Target, a bacterial DUF3127 domain-containing protein: MSQFSSIIEVLAVENEERTSKRTGNKFTHFAARCVLRNDKNEVVTVGTLRSDQIIPELRDQVKTGLFAATFSLRVADWGDSKGDIVSVLTGFTPAAARVPQQPKAAA

Starting binder, a nanobody (VHH): EVQLVESGGGLVQPGGSLRLSCAASGFTLNNNVMGWFRQAPGQEREFVAVIVWENGSTDYEDSAKGRFTISRDNAKNTVYLQMNSLKPEDTGVYFCAAIILDLGIGRTYHYWGQGTQVTVSS

A model of the two together, with the target as the first chain:
């Protein structure tokens, strides 16, 4: 079991069915716009979790807020990153009850 | 006290440009993220763009890529959104946001301006 955890803040979630203008086919659009922090809770960067970076059963559970998130390395088996090694969100808990109180040593 | 004041909205034809400004006061620049959200009538507030104050890293909603540019001016405590190639679907009230981590109580706060109207119509 290869897992790691991080505090992320989700600023917005887009989770909706869309129609491709190129093909006319329907697909599920998922994007979670996130703030990423280091071990000292300093903002490092912002970025987007896409549908190939989250297990399907969690997509409807992702909401705006501060979360303790668990990631695993996997090979993406669908989406634009198919075949690539990606970090996949496999679990999360609202961090309002679990916000880190101290920095930890760097991993 | 954090205050955010947006300006630069207006009425513009499709294909036009606008530059929004958000003057920030009353906060320090530690661990802050600033951005823009928009809201059309009857819709939820939608993510548009965000910038990390300290290092300038950015992210954009998909339709804004290549058309919008978020930037900041450290000396003026101001965030800008340059909007080019505007489309009717860009119409809405644009809100400046500041996302600030309060380490004392272990949570983030979202501060919002009052919004500036952008209308794209021929």
């Amino acid at each position: 079991m290869s897992q790691f955890s991080s505090i992320i803040e989700v600023l917005a979630v887009e989770n909706e069915e869309r129609t491709s203008k190129r093909t006319g086919n329907k697909f599920t659009h998922f994007a979670a716009r996130c703030v990423l922090r280091n071990d000292k809770n300093e903002v490092v960067t912002v970025g987007t979790l896409r549908s190939d970076q989250i297990i399907p059963e969690l997509r409807d559970q992702v909401k705006t807020g501060l979360f303790a998130a668990t990631f695993s390395l996997r090979v993406a088996d669908w989406g634009d990153s198919k075949g690539d090694i990606v970090s996949v969100l496999t679990g999360f808990t609202p961090a309002a009850a679990r916000v880190p109180q101290q920095p930890k040593a760097a991993a | 006290e954090v205050q955010l004041v947006e300006s630069g909205g207006g009425l513009v034809q499709p294909g036009g440009s606008l530059r929004l400004s958000c003057a920030a006061s009353g906060f320090t620049l530690n661990n802050n993220v600033m951005g823009w959200f928009r809201q059309a009538p009857g819709q939820e507030r939608e993510f548009v763009a965000v910038i990390v104050w300290e290092n300038g890293s950015t992210d954009y909603e998909d339709s804004a890529k290549g058309r919008f540019t978020i930037s900041r001016d450290n000396a003026k405590n101001t965030v800008y959104l340059q909007m080019n190639s505007l489309k009717p679907e860009d119409t809405g009230v644009y809100f400046c946001a500041a996302i600030i981590l309060d380490l004392g109580i272990g949570r983030t706060y979202h501060y919002w301006g009052q919004g500036t109207q952008v209308t794209v119509s021929s």

The site is a largely hydrophobic strand surface formed by target Leu11, Val35 and Val44 to Gly47. It is bordered by the target's Lys40 to Val43 loop and its charged Glu9, Arg33, Arg37 and Arg50.

All structures and binding outcomes here are computed, not measured. Numbering is sequential along each chain, with no antibody scheme. Mutations are always in the binder, and each variant is built on and compared with the reference, the best design so far.

## Variant 1: position 58

The expected effect on affinity of tryptophan in place of Thr58 is essentially none. Both side chains only graze target Val46 from CDR2, so the large ring adds no real packing. Thr58 stays.

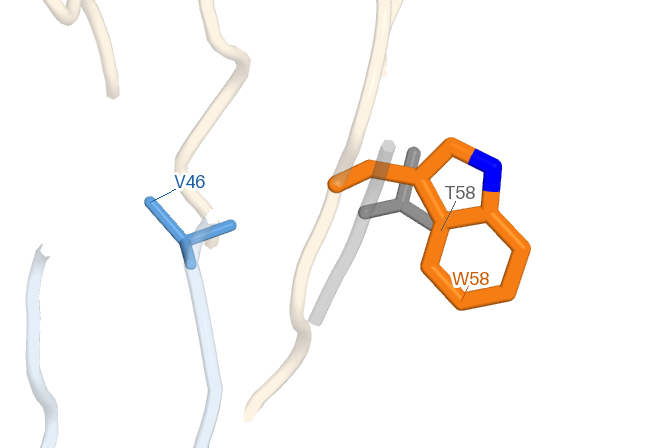
Tryptophan (orange) in place of Thr58 (gray), with target Val46 (blue). Each close-up shows one of several predicted models, with close polar atoms joined by dashes; the description keeps to bonds found in a majority of the models.

## Variant 2: position 33

Phenylalanine in place of Val33 is evaluated for binding, and the prediction is strongly unfavorable. In CDR1, Val33 nestles against target Val35, Val43 and Val46, whereas the variant has no reliable binding pose. The ring is probably too large for that space, and Val33 stays.

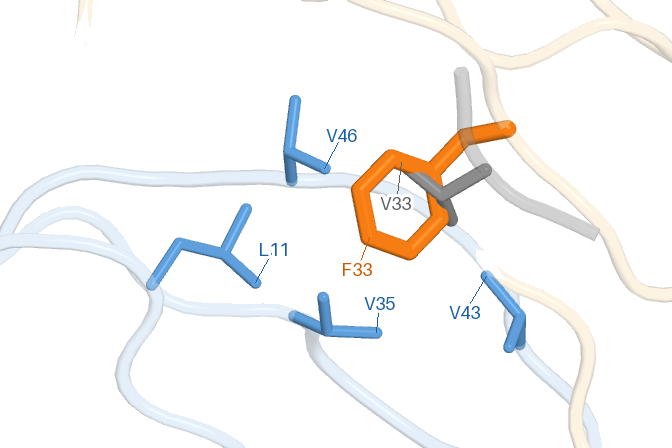
Phenylalanine in place of Val33, with target Leu11, Val35, Val43 and Val46.

## Variant 3: positions 52, 107 and 109

With leucine in place of Val52, lysine in place of Arg107 and glutamate in place of Tyr109, modelled binding seems weaker than the reference's. Val52 rests on target Val43, Thr45 and Val46. Leucine loses the last of these, the pose shifts, and binder Val33 loses target Val43. Positions 107 and 109 make no lasting contact before or after, so leucine is the likeliest cause, though it is not tested alone. Nothing is kept.

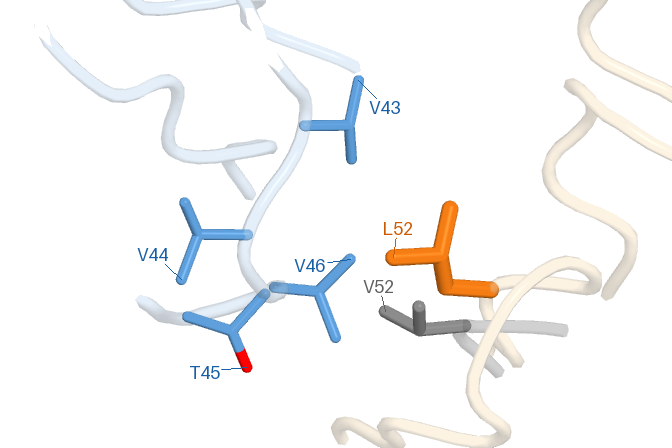
Leucine in place of Val52, with target Val43 to Val46.

## Variant 4: positions 52, 55 and 59

Isoleucine in place of Val52, serine in place of Asn55 and glycine in place of Asp59 compute as far worse than the reference and are dropped. No dependable pose emerges. In the reference, Asn55 hydrogen-bonds to the backbone of target Val44, while Asp59 lies against target Val46 and Gly47 and hydrogen-bonds to Thr48. Shortening both while enlarging Val52 plausibly undoes CDR2's fit along this strand.

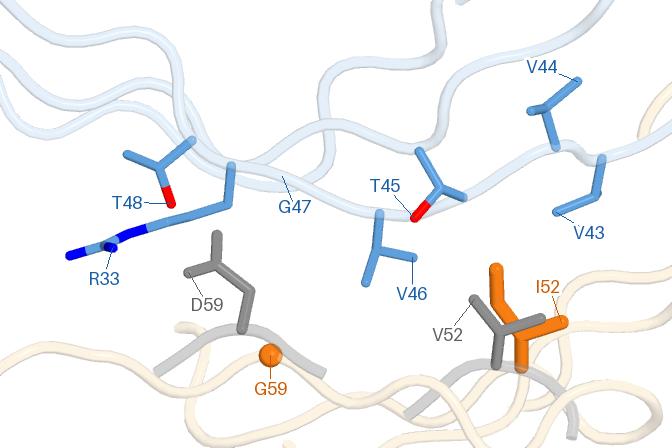
Isoleucine in place of Val52 and glycine in place of Asp59, with target Arg33 and Val43 to Thr48.

## Variant 5: positions 50, 52 and 105

Judged against the reference, a variant with leucine in place of both Val50 and Val52 and threonine in place of Ile105 has a far looser predicted hold. It cannot be placed reliably and is set aside. Both valines press on target Val46, while Ile105 has no stable contact, so two longer side chains may crowd the strand.

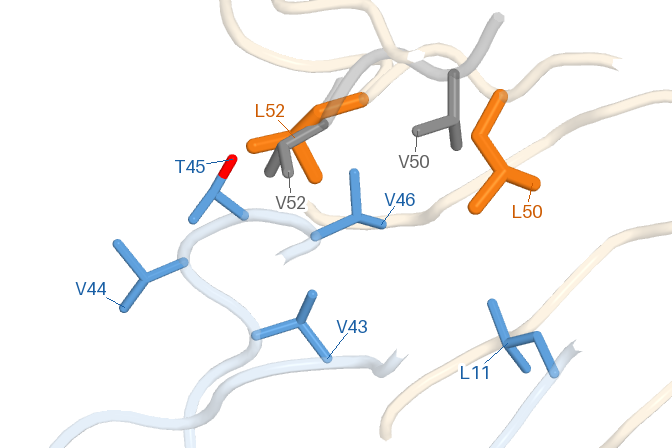
Leucines in place of Val50 and Val52, with target Leu11 and Val43 to Val46.

## Variant 6: positions 50, 52 and 104

My expectation from the modelling is that leucine in place of both Val50 and Val52, with glutamate in place of Gly104, greatly weakens binding. Again no trustworthy pose appears, and nothing is kept. Gly104 has no lasting contact to lose, so the leucine pair shared with variant 5 is the natural suspect.

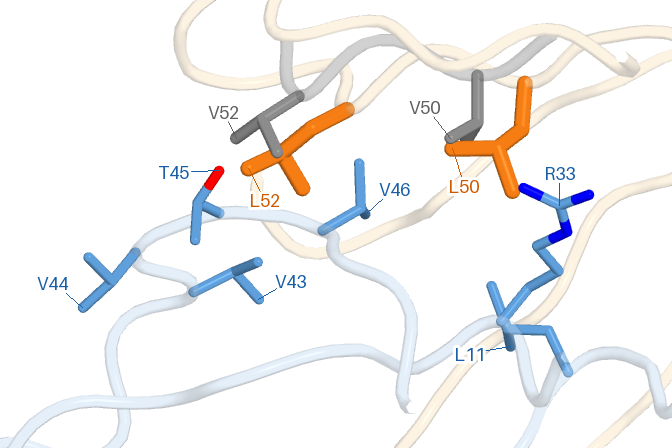
Leucines in place of Val50 and Val52, with target Leu11, Arg33 and Val43 to Val46.

## Variant 7: position 103

Tyrosine in place of Leu103 has no appreciable predicted effect on affinity. Leucine brushes target Asn41, and tyrosine brushes target Lys40 and Glu42. Neither settles against this polar loop, and Leu103 stays.

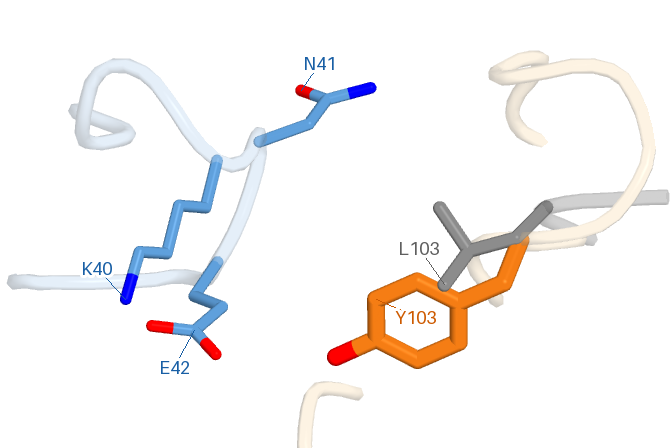
Tyrosine in place of Leu103, with target Lys40, Asn41 and Glu42.

## Variant 8: position 108

For serine in place of Thr108, the computed call on binding is neutral. Serine keeps the hydrogen bond to target Glu9 but loses the packing against it, suggesting that the hydroxyl matters more than the methyl. Binder Asp62 also ceases to sit near the like-charged target Glu14. Thr108 stays.

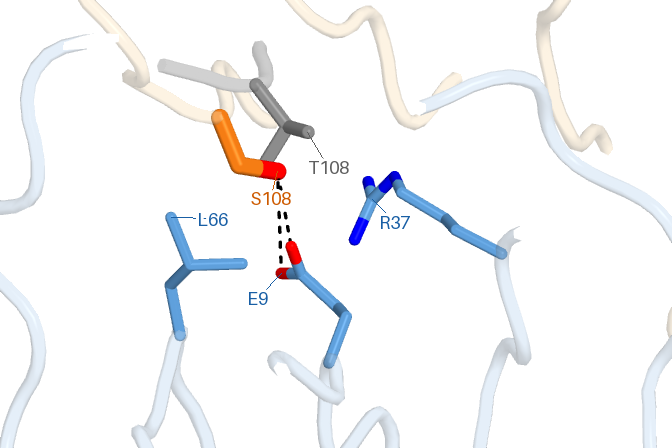
Serine in place of Thr108, with target Glu9, Arg37 and Leu66.

## Variant 9: positions 31, 33 and 50

With arginine in place of Asn31, isoleucine in place of Val33 and lysine in place of Val50, predicted binding seems much weaker. The variant finds no convincing pose and is dropped. Asn31 normally touches target Glu42 and hydrogen-bonds to the backbone of target Val43, while both valines meet the hydrophobic patch. A lost bond, extra bulk or a buried lysine charge could each contribute.

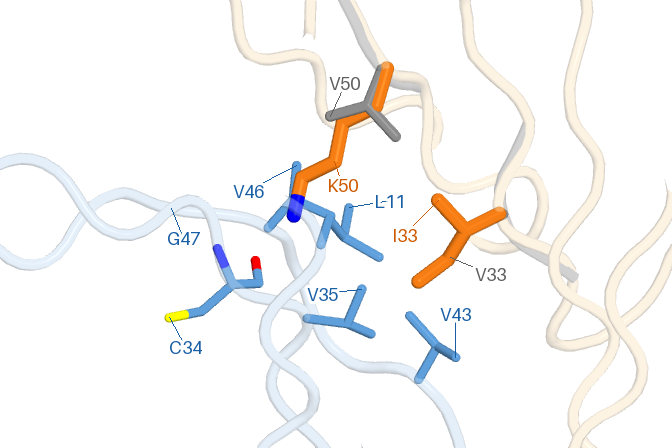
Isoleucine in place of Val33 and lysine in place of Val50, laid onto the reference pose, with target Leu11, Val35, Val43 and Val46.

## Variant 10: position 57

Alanine in place of Ser57 computes as better and gives the new reference. Serine only skims target Val44, Thr45 and Val46, whereas alanine packs against Thr45. A nonpolar contact may suit this spot better than a hydroxyl without a partner. Binder Asp62 again loses its proximity to target Glu14, but that came with no gain in variant 8.

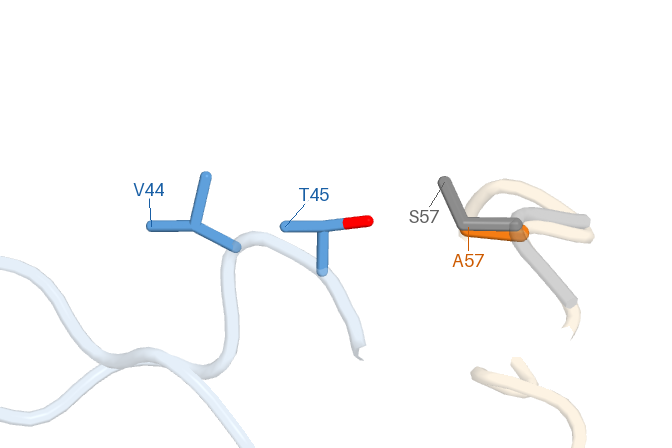
Alanine in place of Ser57, with target Val44 and Thr45.

## Variant 11: position 104

With glutamate in place of Gly104, the predicted hold is neither firmer nor looser than the reference's. Glycine has no consistent contact, and glutamate only just reaches target Arg98, forming no salt bridge. The reference is unchanged.

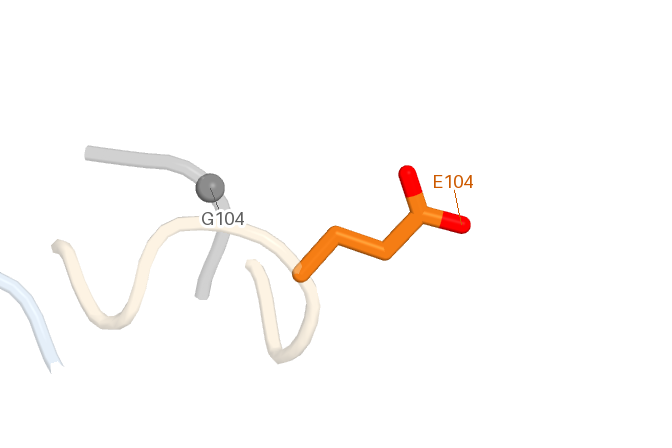
Glutamate in place of Gly104, with no target residue close enough to draw.

## Variant 12: position 101

The expectation is that threonine in place of Leu101 strengthens binding, and this becomes the reference. Leucine lies against target Arg37 and Asn41. Threonine instead hydrogen-bonds to target Glu9 and Arg37 and packs against Leu66, although binder Asp59 loses a bond to the backbone of target Thr48. A more compact residue probably fits this charged edge better.

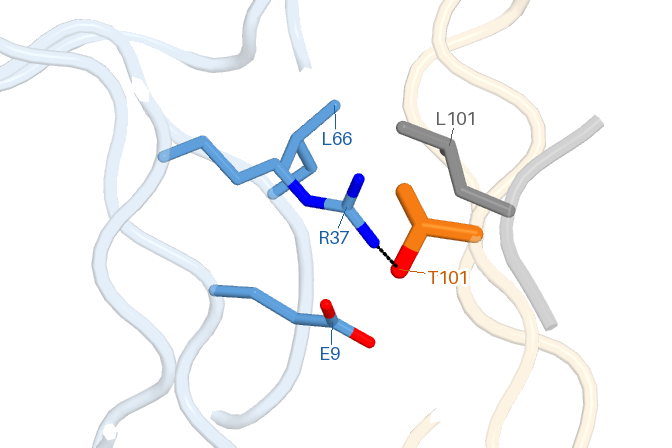
Threonine in place of Leu101, with the old binder laid onto the new pose beside target Glu9, Arg37 and Leu66.

## Variant 13: positions 31, 57 and 101

Serine in place of Asn31, arginine in place of Ala57 and proline in place of Thr101 have little expected net effect on affinity, and are not kept. Serine loses the backbone bond to target Val43, arginine still packs against target Thr45, and proline trades threonine's contacts for packing on target Val43. The pose shifts and binder Thr108 gains a hydrogen bond to target Arg37, so gains may offset losses.

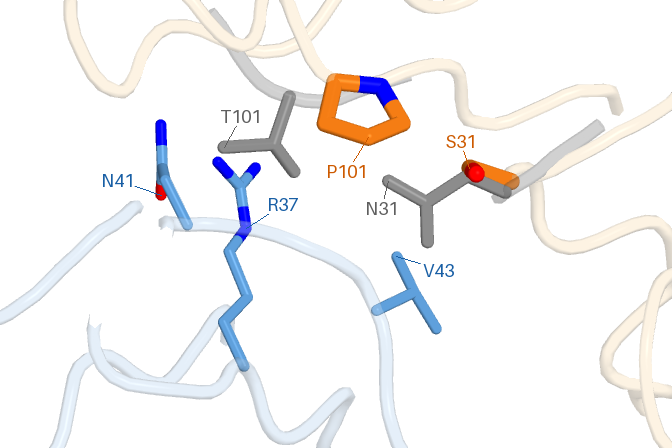
Proline in place of Thr101 and serine in place of Asn31, with the old binder laid onto the new pose beside target Arg37, Asn41 and Val43.

## Variant 14: position 30

Aspartate in place of Asn30 is assessed for binding, and the prediction is neutral. Neither residue holds a contact with the target. Binder Thr101 picks up packing against target Arg37 without evident benefit, and Asn30 stays.

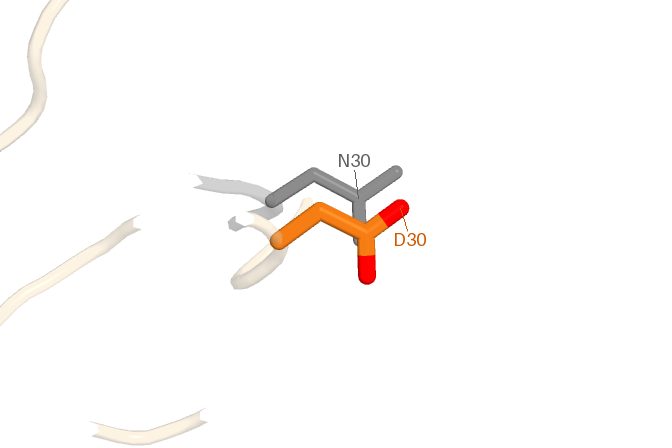
Aspartate in place of Asn30, with no target residue near enough to show.

## Variant 15: positions 28, 104 and 109

With leucine in place of Thr28, isoleucine in place of Gly104 and phenylalanine in place of Tyr109, modelled binding seems about as strong as the reference's. Neither Leu28 nor Ile104 engages the target. Position 109 exchanges target Gln102 for target Val99, Pro100 and Pro103, but packing on this possibly mobile tail may be worth little. None is kept.

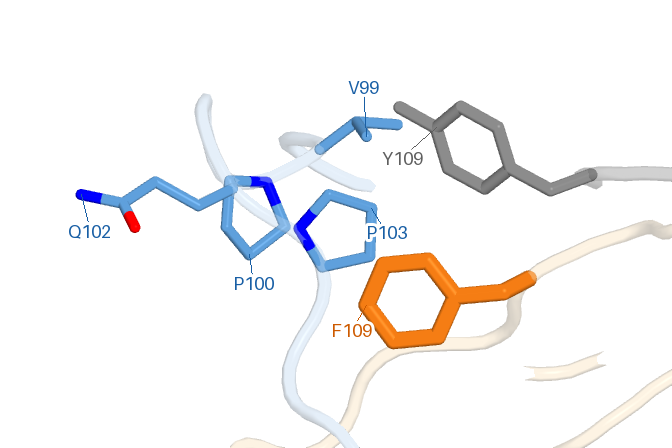
Phenylalanine in place of Tyr109, with target Val99, Pro100, Gln102 and Pro103.

## Variant 16: positions 104, 105 and 109

Glutamate in place of Gly104, threonine in place of Ile105 and serine in place of Tyr109 compute as better than the reference, and all are kept. Glu104 and Thr105 only graze target Asn41 and the tail, while Ser109 loses tyrosine's contact with target Gln102. The pose shifts, and the backbones of binder Leu103 and Gly106 gain hydrogen bonds to target Asn41 and Arg37, respectively. The benefit may come from this reseating of CDR3. No single mutation can be credited, and Glu104 alone was neutral on an earlier reference.

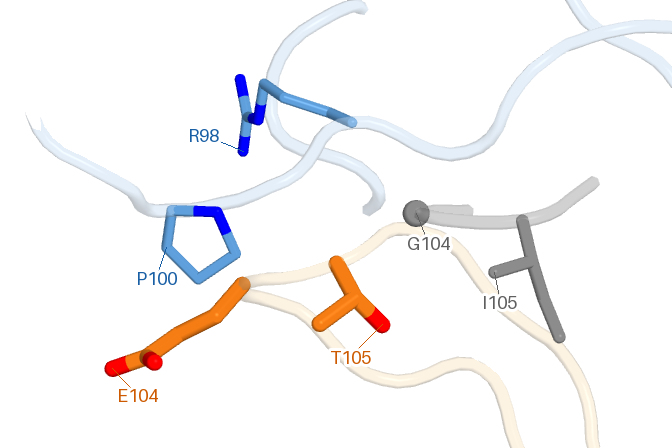
Glutamate in place of Gly104 and threonine in place of Ile105, with the old binder laid onto the new pose beside target Arg98 and Pro100.

## What the predictions favor

The best design overall is variant 16: EVQLVESGGGLVQPGGSLRLSCAASGFTLNNNVMGWFRQAPGQEREFVAVIVWENGATDYEDSAKGRFTISRDNAKNTVYLQMNSLKPEDTGVYFCAAIITDLETGRTSHYWGQGTQVTVSS

It carries Ala57, Thr101, Glu104, Thr105 and Ser109. Its predicted binding is far better than the starting design's, and its interface is modelled with confidence.

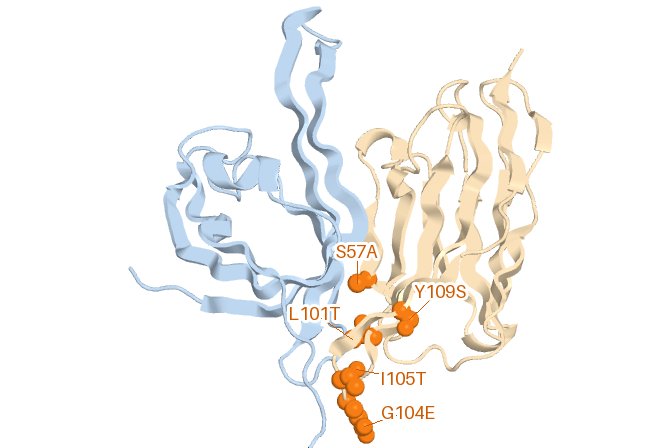
The final complex, with the target pale blue, the binder pale orange and the side chains that differ from the start as orange spheres.

The predictions favor compact hydrophobic side chains at the center: binder Val33, Val50 and Val52 around target Val46, with Ala57 against target Thr45. Binder Phe47 and Ile99 extend the packing to target Ala12 and Leu11.

Around that core, the favored design uses polar groups. Binder Asn31, Asn55 and Asp59 hydrogen-bond along the target's Asn41 to Thr48 stretch, and Asp62 pairs with target Arg33 and Arg50, though none of these is mutated alone. In CDR3, the models prefer threonine to leucine at 101, accept either small hydroxyl residue at 108 to join His110 at target Glu9, and appear to reward backbone bonds to target Arg37 and Asn41.

Avoid extra bulk or charge at binder positions 33, 50 and 52, and be wary of shortening Asn55 and Asp59 together. Larger hydrophobic residues at the fringe, as at 58 and 103, bring no predicted gain.